# Reshaping a minibinder's interface with a glycosidase

A tryptophan in a surface loop marked the site on the target, a glycosidase, that an 86-residue minibinder was modelled to cover with its second and third helices. Around it lay more loops, mixing prolines and leucines with aspartates and arginines. All structures and shifts in binding described here came from computation, not experiment.

Target sequence: MSHSTTPPVPYALTRVGVVMSPLPGEANETEGVLNPASGRTPDGRLHLLPRLVSDGNVSRVGLAEVVVQDGVPTGVERRGVVLAPDAGWERGKNNAGVEDPRTTWIEDLGRHVMSYVAYGPLGPKPALAVSEDLVHWERLGPVQFAYQPDLDTDLNLFPNKDVVHFSEPVPGPDGAMYYAMLHRPMWDLGWFRPGEGVHLPAGVSDERPGIWISYVPVDEVKQDLGALTRPRHHRLVALSEYPWEELKIGAGPAPIRVDEGWLLIHHGVSGTIEDPFAQAQTVNYAAGAMILDPADPARVIARTAEPLMAPETAEERSGTVPNVVFPTAVEEIDGVRYVFYGMADAHIGVARLDRSA

Starting binder sequence: SYEELLEAVKDELLAFLQYVKDNAGDDEQLKELVNALMQRVESVYPYYKHRIQKGEEDPASIVAKFFVELANHILNALKQHAEAKQ

This is the structural model for those sequences.
């Protein structure tokens, strides 16, 4: 395609190993540990904030200090639960809780900003919390997208996941500076209207879940951190483009600033669903990357045509959800970047991220 | 006008939610859920108002849908809360 000249991304992923698996006898982990956020406590020690899944598919966010040997992550030491589904809008007996955390340190706010999927009475909604130390979290509440008339629908009616924040203000569509989030609305209206199917915003012709960006003015956030939950100026960033990601895409870890722009590691889903009720469905979650333009982060300026990493190891091919590589955190240890990722919704792995040229 | 009727329906849904909140006692999780439901009513309202203003649909039907859909959503959420406390 004429558009097939999108520049490649000069980064590669190399597997290191498994860093966390469910602990036998731990009630919070009976159904898996996966999809961690990350950060450093004030003393500089690296931690993961894993999703911990208990019986009934109920999720909590843990804290686990990364064990580093000769500059390489090799395991964790558990530090307990730091976010349980205690708020009224995220509780349920089954299939509920605080899911898939992502964190971004935002220096000029002096806060770690966590986004997660609050799965409860409102359906799957992104929600935010903030912390200075990764241990004590203040909930800001569910995200409420401002109504945007040119979309001719309310984004709050749809499930939304894969929310990540940029670590510093970025230019918005009007040239002013904003804190921004990437997110992935899923255009199934059925949660709000049972029996309803796909409902697309005006100007959107592709129903596949893609990556969007939304913004909050810097001054509003500096006056009130809660303003982070009220984004506006919703714009499409990327849709599925290549066969390895043909069904849907979503942001992985928070974008990191590199020489080329904002490096966004993302997941893409492919496979065959010829009979949605068949046990033999085969879907595949793999990792790729984009470079977003620092002058306009809604613009993709480079993108991987092939996955950087796809399910290959036993832990990635077999688990609660087979064939999953799901990147969710990037951290630097002694000048080397590491990507932490969920493995088949059951384990947590790590891969080394290197500039390839 | 149907915009005025829509606003009146919104105000009644919020008043109901306020009544639930005022009678929640020490159930802080219910108060949190009610606050989130109030936010949902407020966020959805501009969309339905815009639909009336466009004039492409029967405005009485828009008002009815706003009420029925939000009332059902509110009741389902409150039911889930009650079940989760057990």
């Amino acid at each position: 395609m004429s558009h097939s000249t999108t520049p490649p991304v000069p980064y590669a992923l190399t597997r290191v190993g498994v860093v966390m698996s469910p602990l036998p006898g731990e009630a919070n982990e009976t159904e898996g540990v996966l999809n961690p956020a990350s950060g450093r406590t004030p003393d500089g020690r690296l931690h993961l904030l894993p999703r911990l899944v208990s019986d009934g598919n109920v999720s909590r966010v843990g804290l686990a200090e990364v064990v580093v040997q000769d500059g390489v992550p090799t395991g964790v030491e558990r530090r307990g639960v730091v976010l349980a589904p205690d708020a009224g809008w995220e509780r349920g007996k089954n299939n509920a809780g605080v899911e898939d955390p992502r964190t971004t340190w935002i220096e000029d706010l002096g806060r770690h900003v966590m986004s997660y999927v609050a799965y409860g009475p409102l359906g799957p909604k992104p929600a935010l919390a903030v912390s200075e130390d990764l241990v004590h979290w203040e909930r800001l509440g569910p995200v409420q997208f401002a109504y945007q008339p040119d979309l001719d629908t309310d984004l709050n009616l749809f499930p939304n996941k894969d929310v990540v924040h940029f670590s510093e203000p970025v230019p918005g569509p009007d040239g002013a500076m904003y804190y921004a989030m990437l997110h992935r609305p899923m255009w199934d209206l059925g949660w709000f209207r049972p029996g309803e199917g796909v409902h697309l915003p005006a100007g959107v012709s592709d129903e596949r879940p893609g990556i969007w960006i939304s913004y909050v003015p810097v001054d509003e956030v500096k006056q009130d951190l809660g303003a982070l939950t009220r984004p506006r100026h919703h714009r499409l960033v990327a849709l599925s483009e290549y066969p390895w990601e043909e069904l849907k895409i979503g942001a992985g870890p928070a974008p990191i600033r590199v020489d080329e722009g904002w490096l966004l590691i993302h997941h893409g889903v492919s496979g065959t669903i010829e009979d949605p009720f068949a046990q033999a469905q085969t879907v595949n979650y793999a990792a790729g990357a984009m470079i977003l333009d620092p002058a306009d982060p809604a613009r993709v300026i480079a993108r991987t045509a092939e996955p950087l990493m796809a399910p290959e190891t036993a832990e990635e091919r077999s688990g609660t959800v087979p064939n999953v590589v799901f990147p969710t955190a990037v951290e630097e240890i002694d000048g080397v970047r590491y990507v932490f990722y969920g493995m088949a919704d059951a384990h947590i792995g790590v891969a080394r991220l290197d500039r390839s040229a | 006008s149907y915009e005025e009727l829509l606003e009146a329906v919104k105000d009644e849904l919020l008043a109901f939610l306020q009544y639930v909140k005022d009678n929640a006692g020490d159930d802080e999780q219910l108060k949190e859920l009610v606050n989130a439901l109030m936010q949902r009513v407020e966020s959805v309202y501009p969309y339905y108002k815009h639909r009336i203003q466009k004039g492409e649909e029967d405005p009485a039907s828009i008002v009815a849908k706003f009420f029925v859909e939000l009332a059902n959503h509110i009741l389902n959420a409150l039911k889930q809360h009650a079940e989760a406390k057990q």

Each mutant was built from and compared with the parent sequence, meaning the best design up to that point.

## 1. L33->H

The substitution L33->H, in the binder's second helix, was expected to reduce affinity sharply. The leucine had rested against target G88, W89, P121 and L122, whereas the mutant could not be placed reliably on the target. A polar ring probably suited this largely nonpolar patch poorly, and the parent sequence was kept.

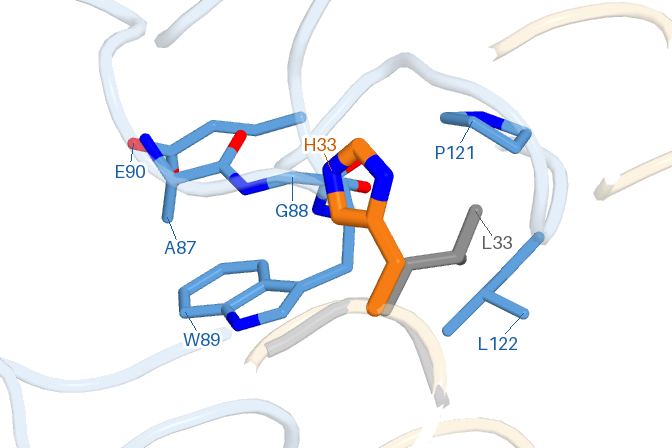
L33->H overlaid on the parent's pose near target G88, W89, P121 and L122, with the old side chain gray, the new one orange and the target residues blue. In every panel, a dashed line is a polar contact in that particular model; a bond that most other predictions lack is treated as absent in the text.

## 2. L33->E + A36->Q

With L33->E + A36->Q, the modelled interaction became much weaker. Both original helix 2 residues had touched target W89, and no dependable binding arrangement emerged without them. Burying a carboxylate in the leucine's place was a plausible cost, although the longer side chain at position 36 may have contributed. Neither substitution was retained.

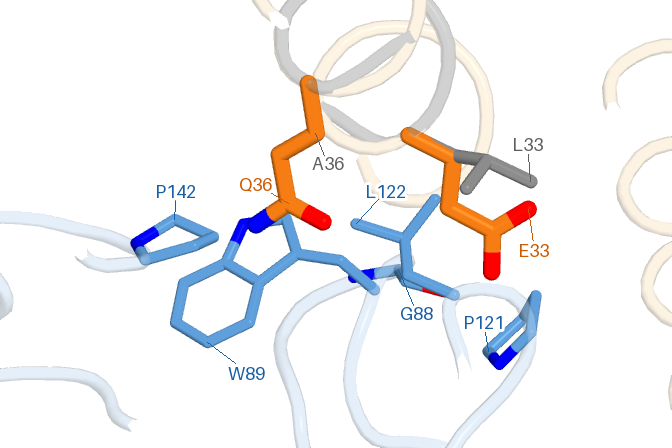
L33->E + A36->Q superimposed on the parent's pose, beside target W89, P121, L122 and P142.

## 3. L33->F + A36->S

The pair L33->F + A36->S was computed to be highly unfavorable. The packing around target W89 again gave way to an uncertain placement, and the pair was dropped. Phenylalanine is nonpolar, so binder position 33 may have needed leucine's size and shape as well as its hydrophobicity, though the serine's effect could not be separated.

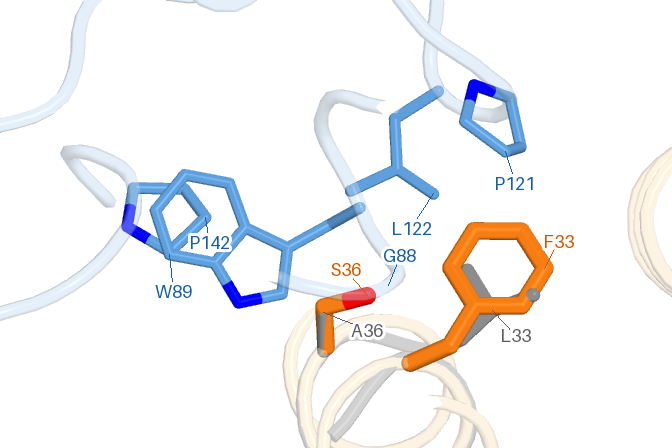
L33->F + A36->S laid over the parent's pose, with target G88, W89, L122 and P142.

## 4. L37->F

One turn along helix 2, L37->F was expected to reduce affinity. Phenylalanine still met target L122, as leucine had, but the contacts of helix 3 changed. Binder H73 gained a hydrogen bond to the backbone of target P121, while binder A77 and Q80 lost their packing against that proline and binder E69 lost target F192. The bulkier ring may have shifted how the helices sat, and the leucine stayed.

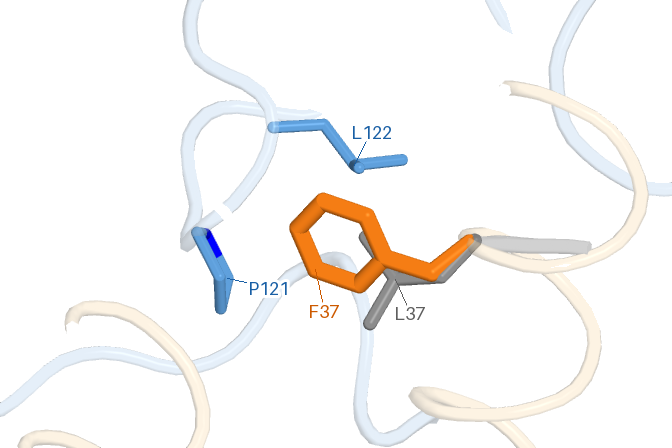
L37->F next to target P121 and L122.

## 5. L33->Y + Q39->D

The modelled interaction weakened greatly with L33->Y + Q39->D. Binder L33 had been nestled among four target residues while Q39 only grazed target Q144, and the mutant had no trustworthy bound structure. Since every mutant lacking L33 had fared similarly, the tyrosine was the likelier cause, though it was not tested alone. The starting design remained the parent sequence.

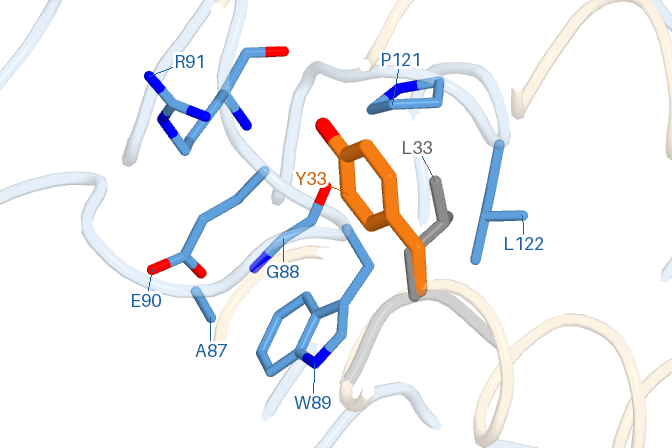
L33->Y overlaid on the parent's pose, among target G88, W89, R91, P121 and L122.

## 6. H73->Y

In helix 3, H73->Y was expected to enhance affinity. Histidine had leaned on target F192. Tyrosine kept that contact, added packing against target L122 and formed a hydrogen bond to its backbone. The longer, hydroxyl-tipped ring apparently allowed one side chain to bridge two target loops. Elsewhere, binder E32 picked up target W89, and binder R40 picked up target N156. This mutant became the parent sequence.

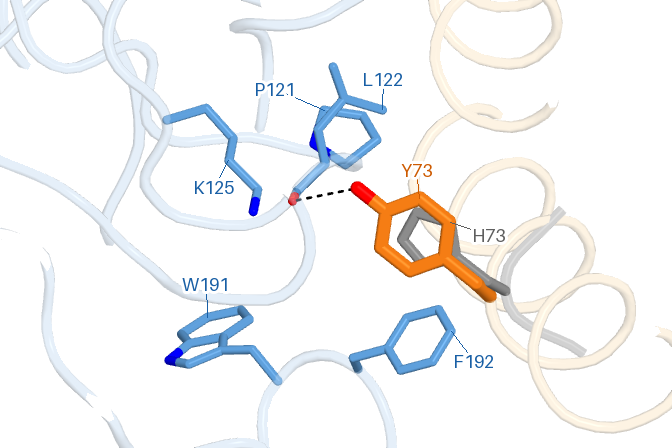
H73->Y with target P121, L122, K125, W191 and F192.

## 7. S43->A + V44->T

Together, S43->A + V44->T in helix 2 were computed to be favorable. Alanine gave up the serine's hydrogen bond to target Q144 and only brushed the surface. At position 44, valine's packing against target L157 was exchanged for a hydrogen bond from threonine to target D154. Binder A36 also switched from target W89 to P142, binder E32 gained contact with target A87, and binder Y47 lost target L157.

Threonine resembles valine in shape but offers a hydroxyl to a nearby carboxylate, which could explain the gain. Neither substitution was tested separately, however, and both were carried into the new parent sequence alongside Y73.

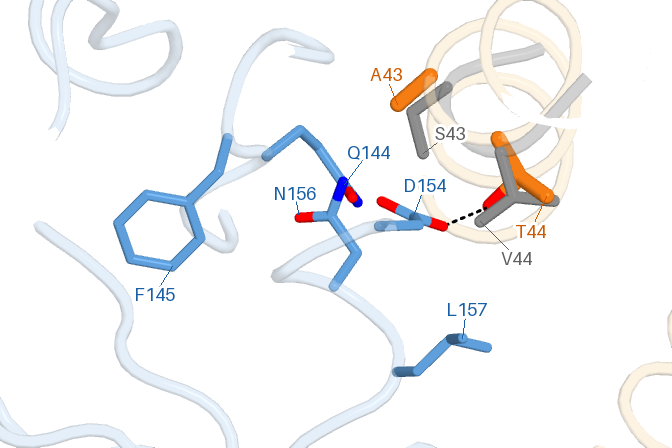
S43->A + V44->T facing target Q144, F145, D154, N156 and L157.

## 8. A84->Y

Near the end of helix 3, A84->Y left predicted affinity about the same. Alanine had scarcely reached target R91, G92 and K93, whereas tyrosine lay against all three. Meanwhile, the backbone of binder Q86 lost its hydrogen bond to target K93. The gain and loss may have cancelled, and the substitution was not adopted.

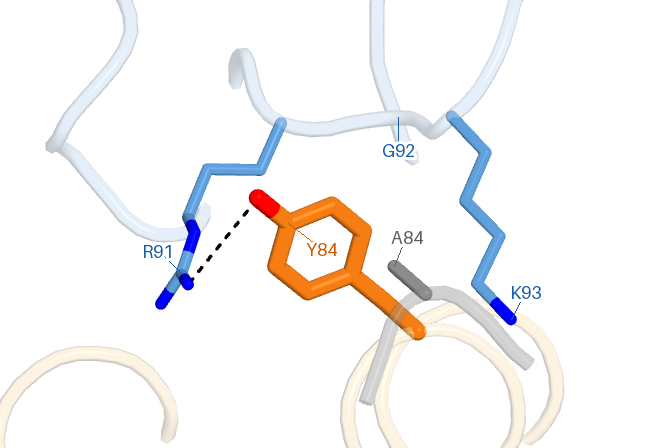
A84->Y alongside target R91, G92 and K93.

## 9. A36->I + Y73->I

Combining A36->I + Y73->I made the modelled interaction weaker. Binder I36 kept the alanine's contact with target P142 and added W89. Binder I73, however, only skimmed target L122, losing the tyrosine's hydrogen bond and its contact with target F192. Binder E32 also parted from target A87. Removing the bridge seen in mutant 6 seemed the likeliest cost, although crowding at position 36 could not be excluded. The parent sequence stood.

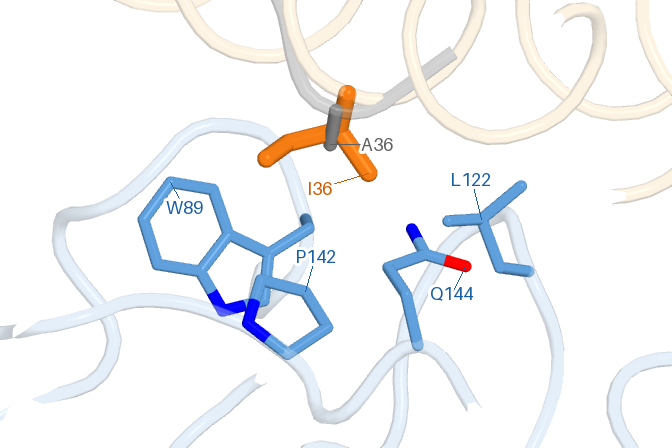
A36->I near target W89, L122, P142 and Q144.

## 10. Q29->E

The helix 2 substitution Q29->E was computed to be roughly neutral. Glutamine had made hydrogen bonds to target R91 and the backbone of target D86, while touching both residues and G88. Glutamate engaged only R91, through packing and a salt bridge, and binder Y47 regained target L157. The charge pair seemed only to offset the contacts it replaced, so Q29 stayed.

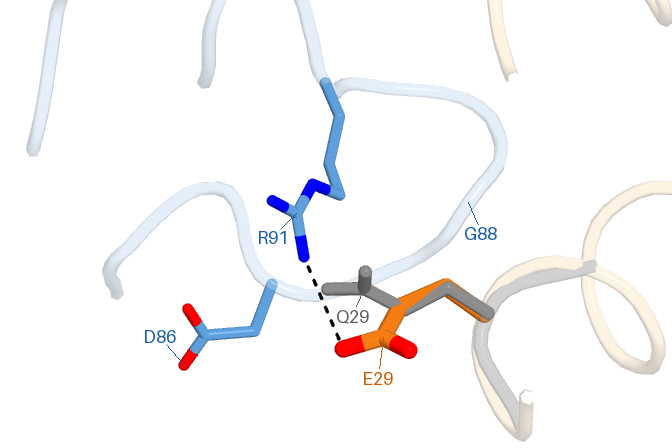
Q29->E beside target D86, G88 and R91.

## 11. K65->R + A84->Y

No clear change in affinity was expected from K65->R + A84->Y in helix 3. Neither lysine nor arginine at position 65 made lasting contact with the target. Binder Y84 again covered target R91, G92 and K93, this time with a hydrogen bond to R91. Among other shifts, binder T44 gained packing against target D154, while binder Q29 and Y73 lost packing against target D86 and F192, respectively. Extra contact at the helix end had again brought no net benefit, and the pair was set aside.

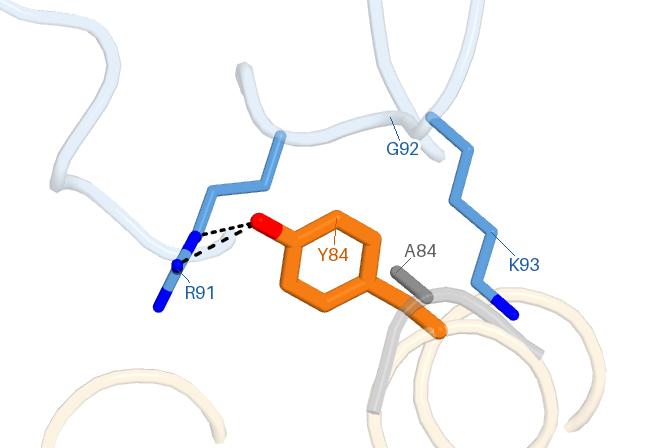
A84->Y in the double mutant, with target R91, G92 and K93.

## 12. E32->P

Placing proline in helix 2 with E32->P was computed to be unfavorable. Glutamate had touched target A87 and W89 and made a hydrogen bond to the G88 backbone, but proline kept only the W89 contact. Binder L33 also lost target P121, and binder Q86 lost its backbone hydrogen bond to target K93. Proline lacks the amide hydrogen used in helical bonding, so local distortion may have compounded its shorter reach. The glutamate was kept.

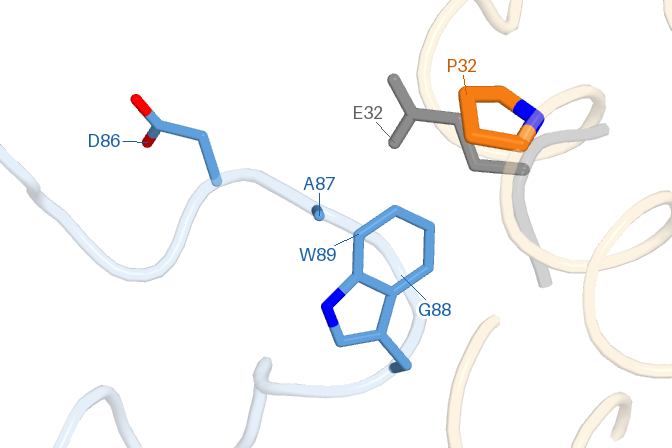
E32->P against target D86, A87, G88 and W89.

## 13. Q29->R

The modelled interaction was about as strong with Q29->R as without it. Arginine preserved the hydrogen bond to the backbone of target D86 and added a salt bridge to that residue, but it brought a positive charge close to target R91. Binder T44 gained packing against target D154, while binder Y73 lost target F192. Attraction and repulsion plausibly balanced, and the parent sequence was unchanged.

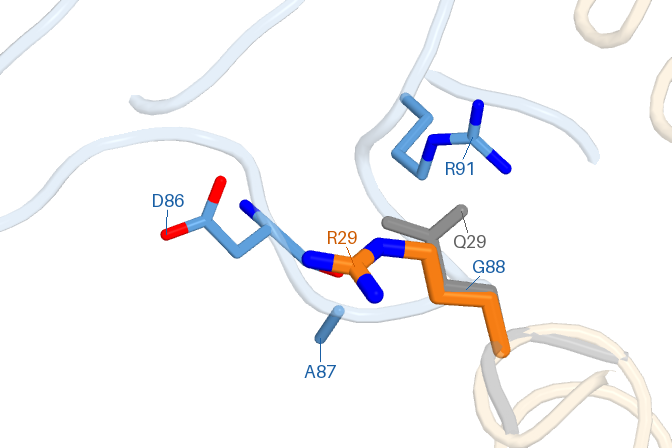
Q29->R with target D86, A87, G88 and R91.

## 14. Q29->Y

Predicted affinity held roughly steady with Q29->Y. Tyrosine traded the glutamine's hydrogen bonds for packing across target D86, A87, G88 and R91, while binder E32 lost target A87 and binder A36 lost target P142. Acidic, basic and aromatic replacements had all fared alike, suggesting a tolerant position, and glutamine remained.

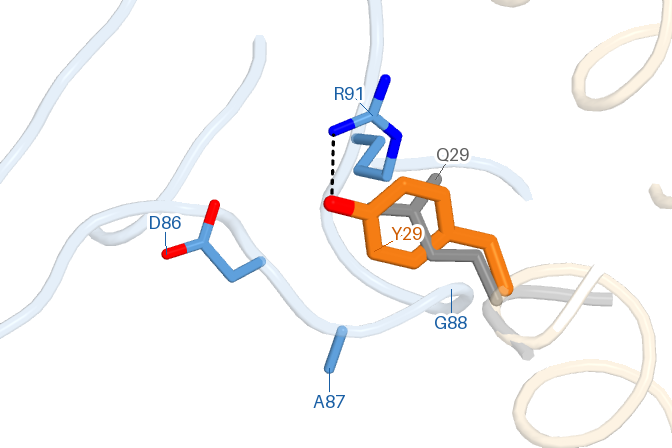
Q29->Y next to target D86, A87, G88 and R91.

## 15. T44->D

A large reduction in affinity was expected from T44->D. The threonine had formed a hydrogen bond with target D154, whereas the aspartate mutant yielded no reliable placement. Repulsion between neighboring carboxylates was a reasonable explanation, since the uncharged valine and threonine had both been accommodated. The substitution was discarded.

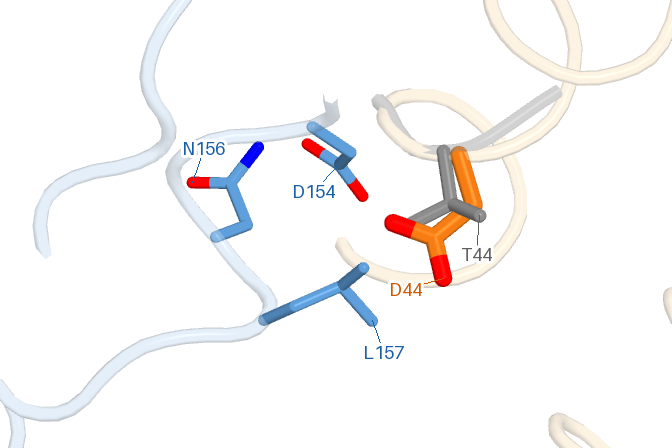
T44->D superimposed on the parent's pose, near target D154, N156 and L157.

## The resulting design

The best design overall was mutant 7, which carried S43->A + V44->T + H73->Y. Its interface was modelled with confidence, and it was predicted to bind more strongly than the starting design.

Final binder sequence: SYEELLEAVKDELLAFLQYVKDNAGDDEQLKELVNALMQRVEATYPYYKHRIQKGEEDPASIVAKFFVELANYILNALKQHAEAKQ

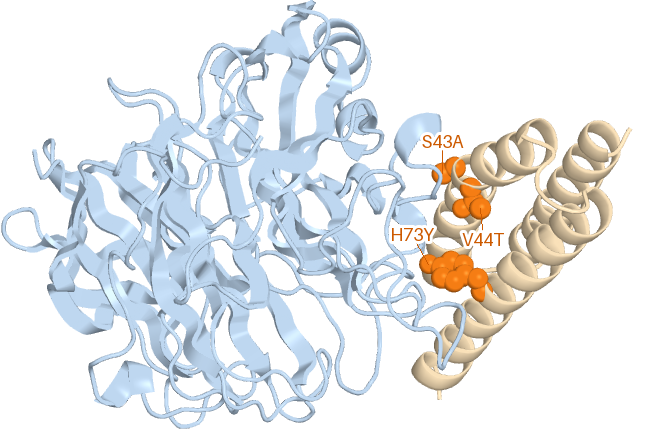
The whole final complex, with the target pale blue, the binder pale orange and the side chains from S43->A + V44->T + H73->Y as orange spheres.

## What this target wanted from a binder

The predictions favored leucines at binder positions 33 and 37 against the nonpolar patch around target L122, with glutamate at 32 reaching the loop bearing target W89. At binder position 73, they favored a tyrosine spanning target L122 and F192. Near target D154, they preferred a small residue at binder position 43 paired with an uncharged hydrogen-bond donor at 44. Binder Y47 and H50 against target Y147, and salt bridges from binder K54 and E69 to target D152 and R193, also carried the modelled interface but were never varied.

Binder positions 29 and 84 accepted different side chains without a computed gain. The predictions argued against polar or aromatic replacements for L33, a bulky ring at 37, proline at 32 and a negative charge at 44 facing target D154.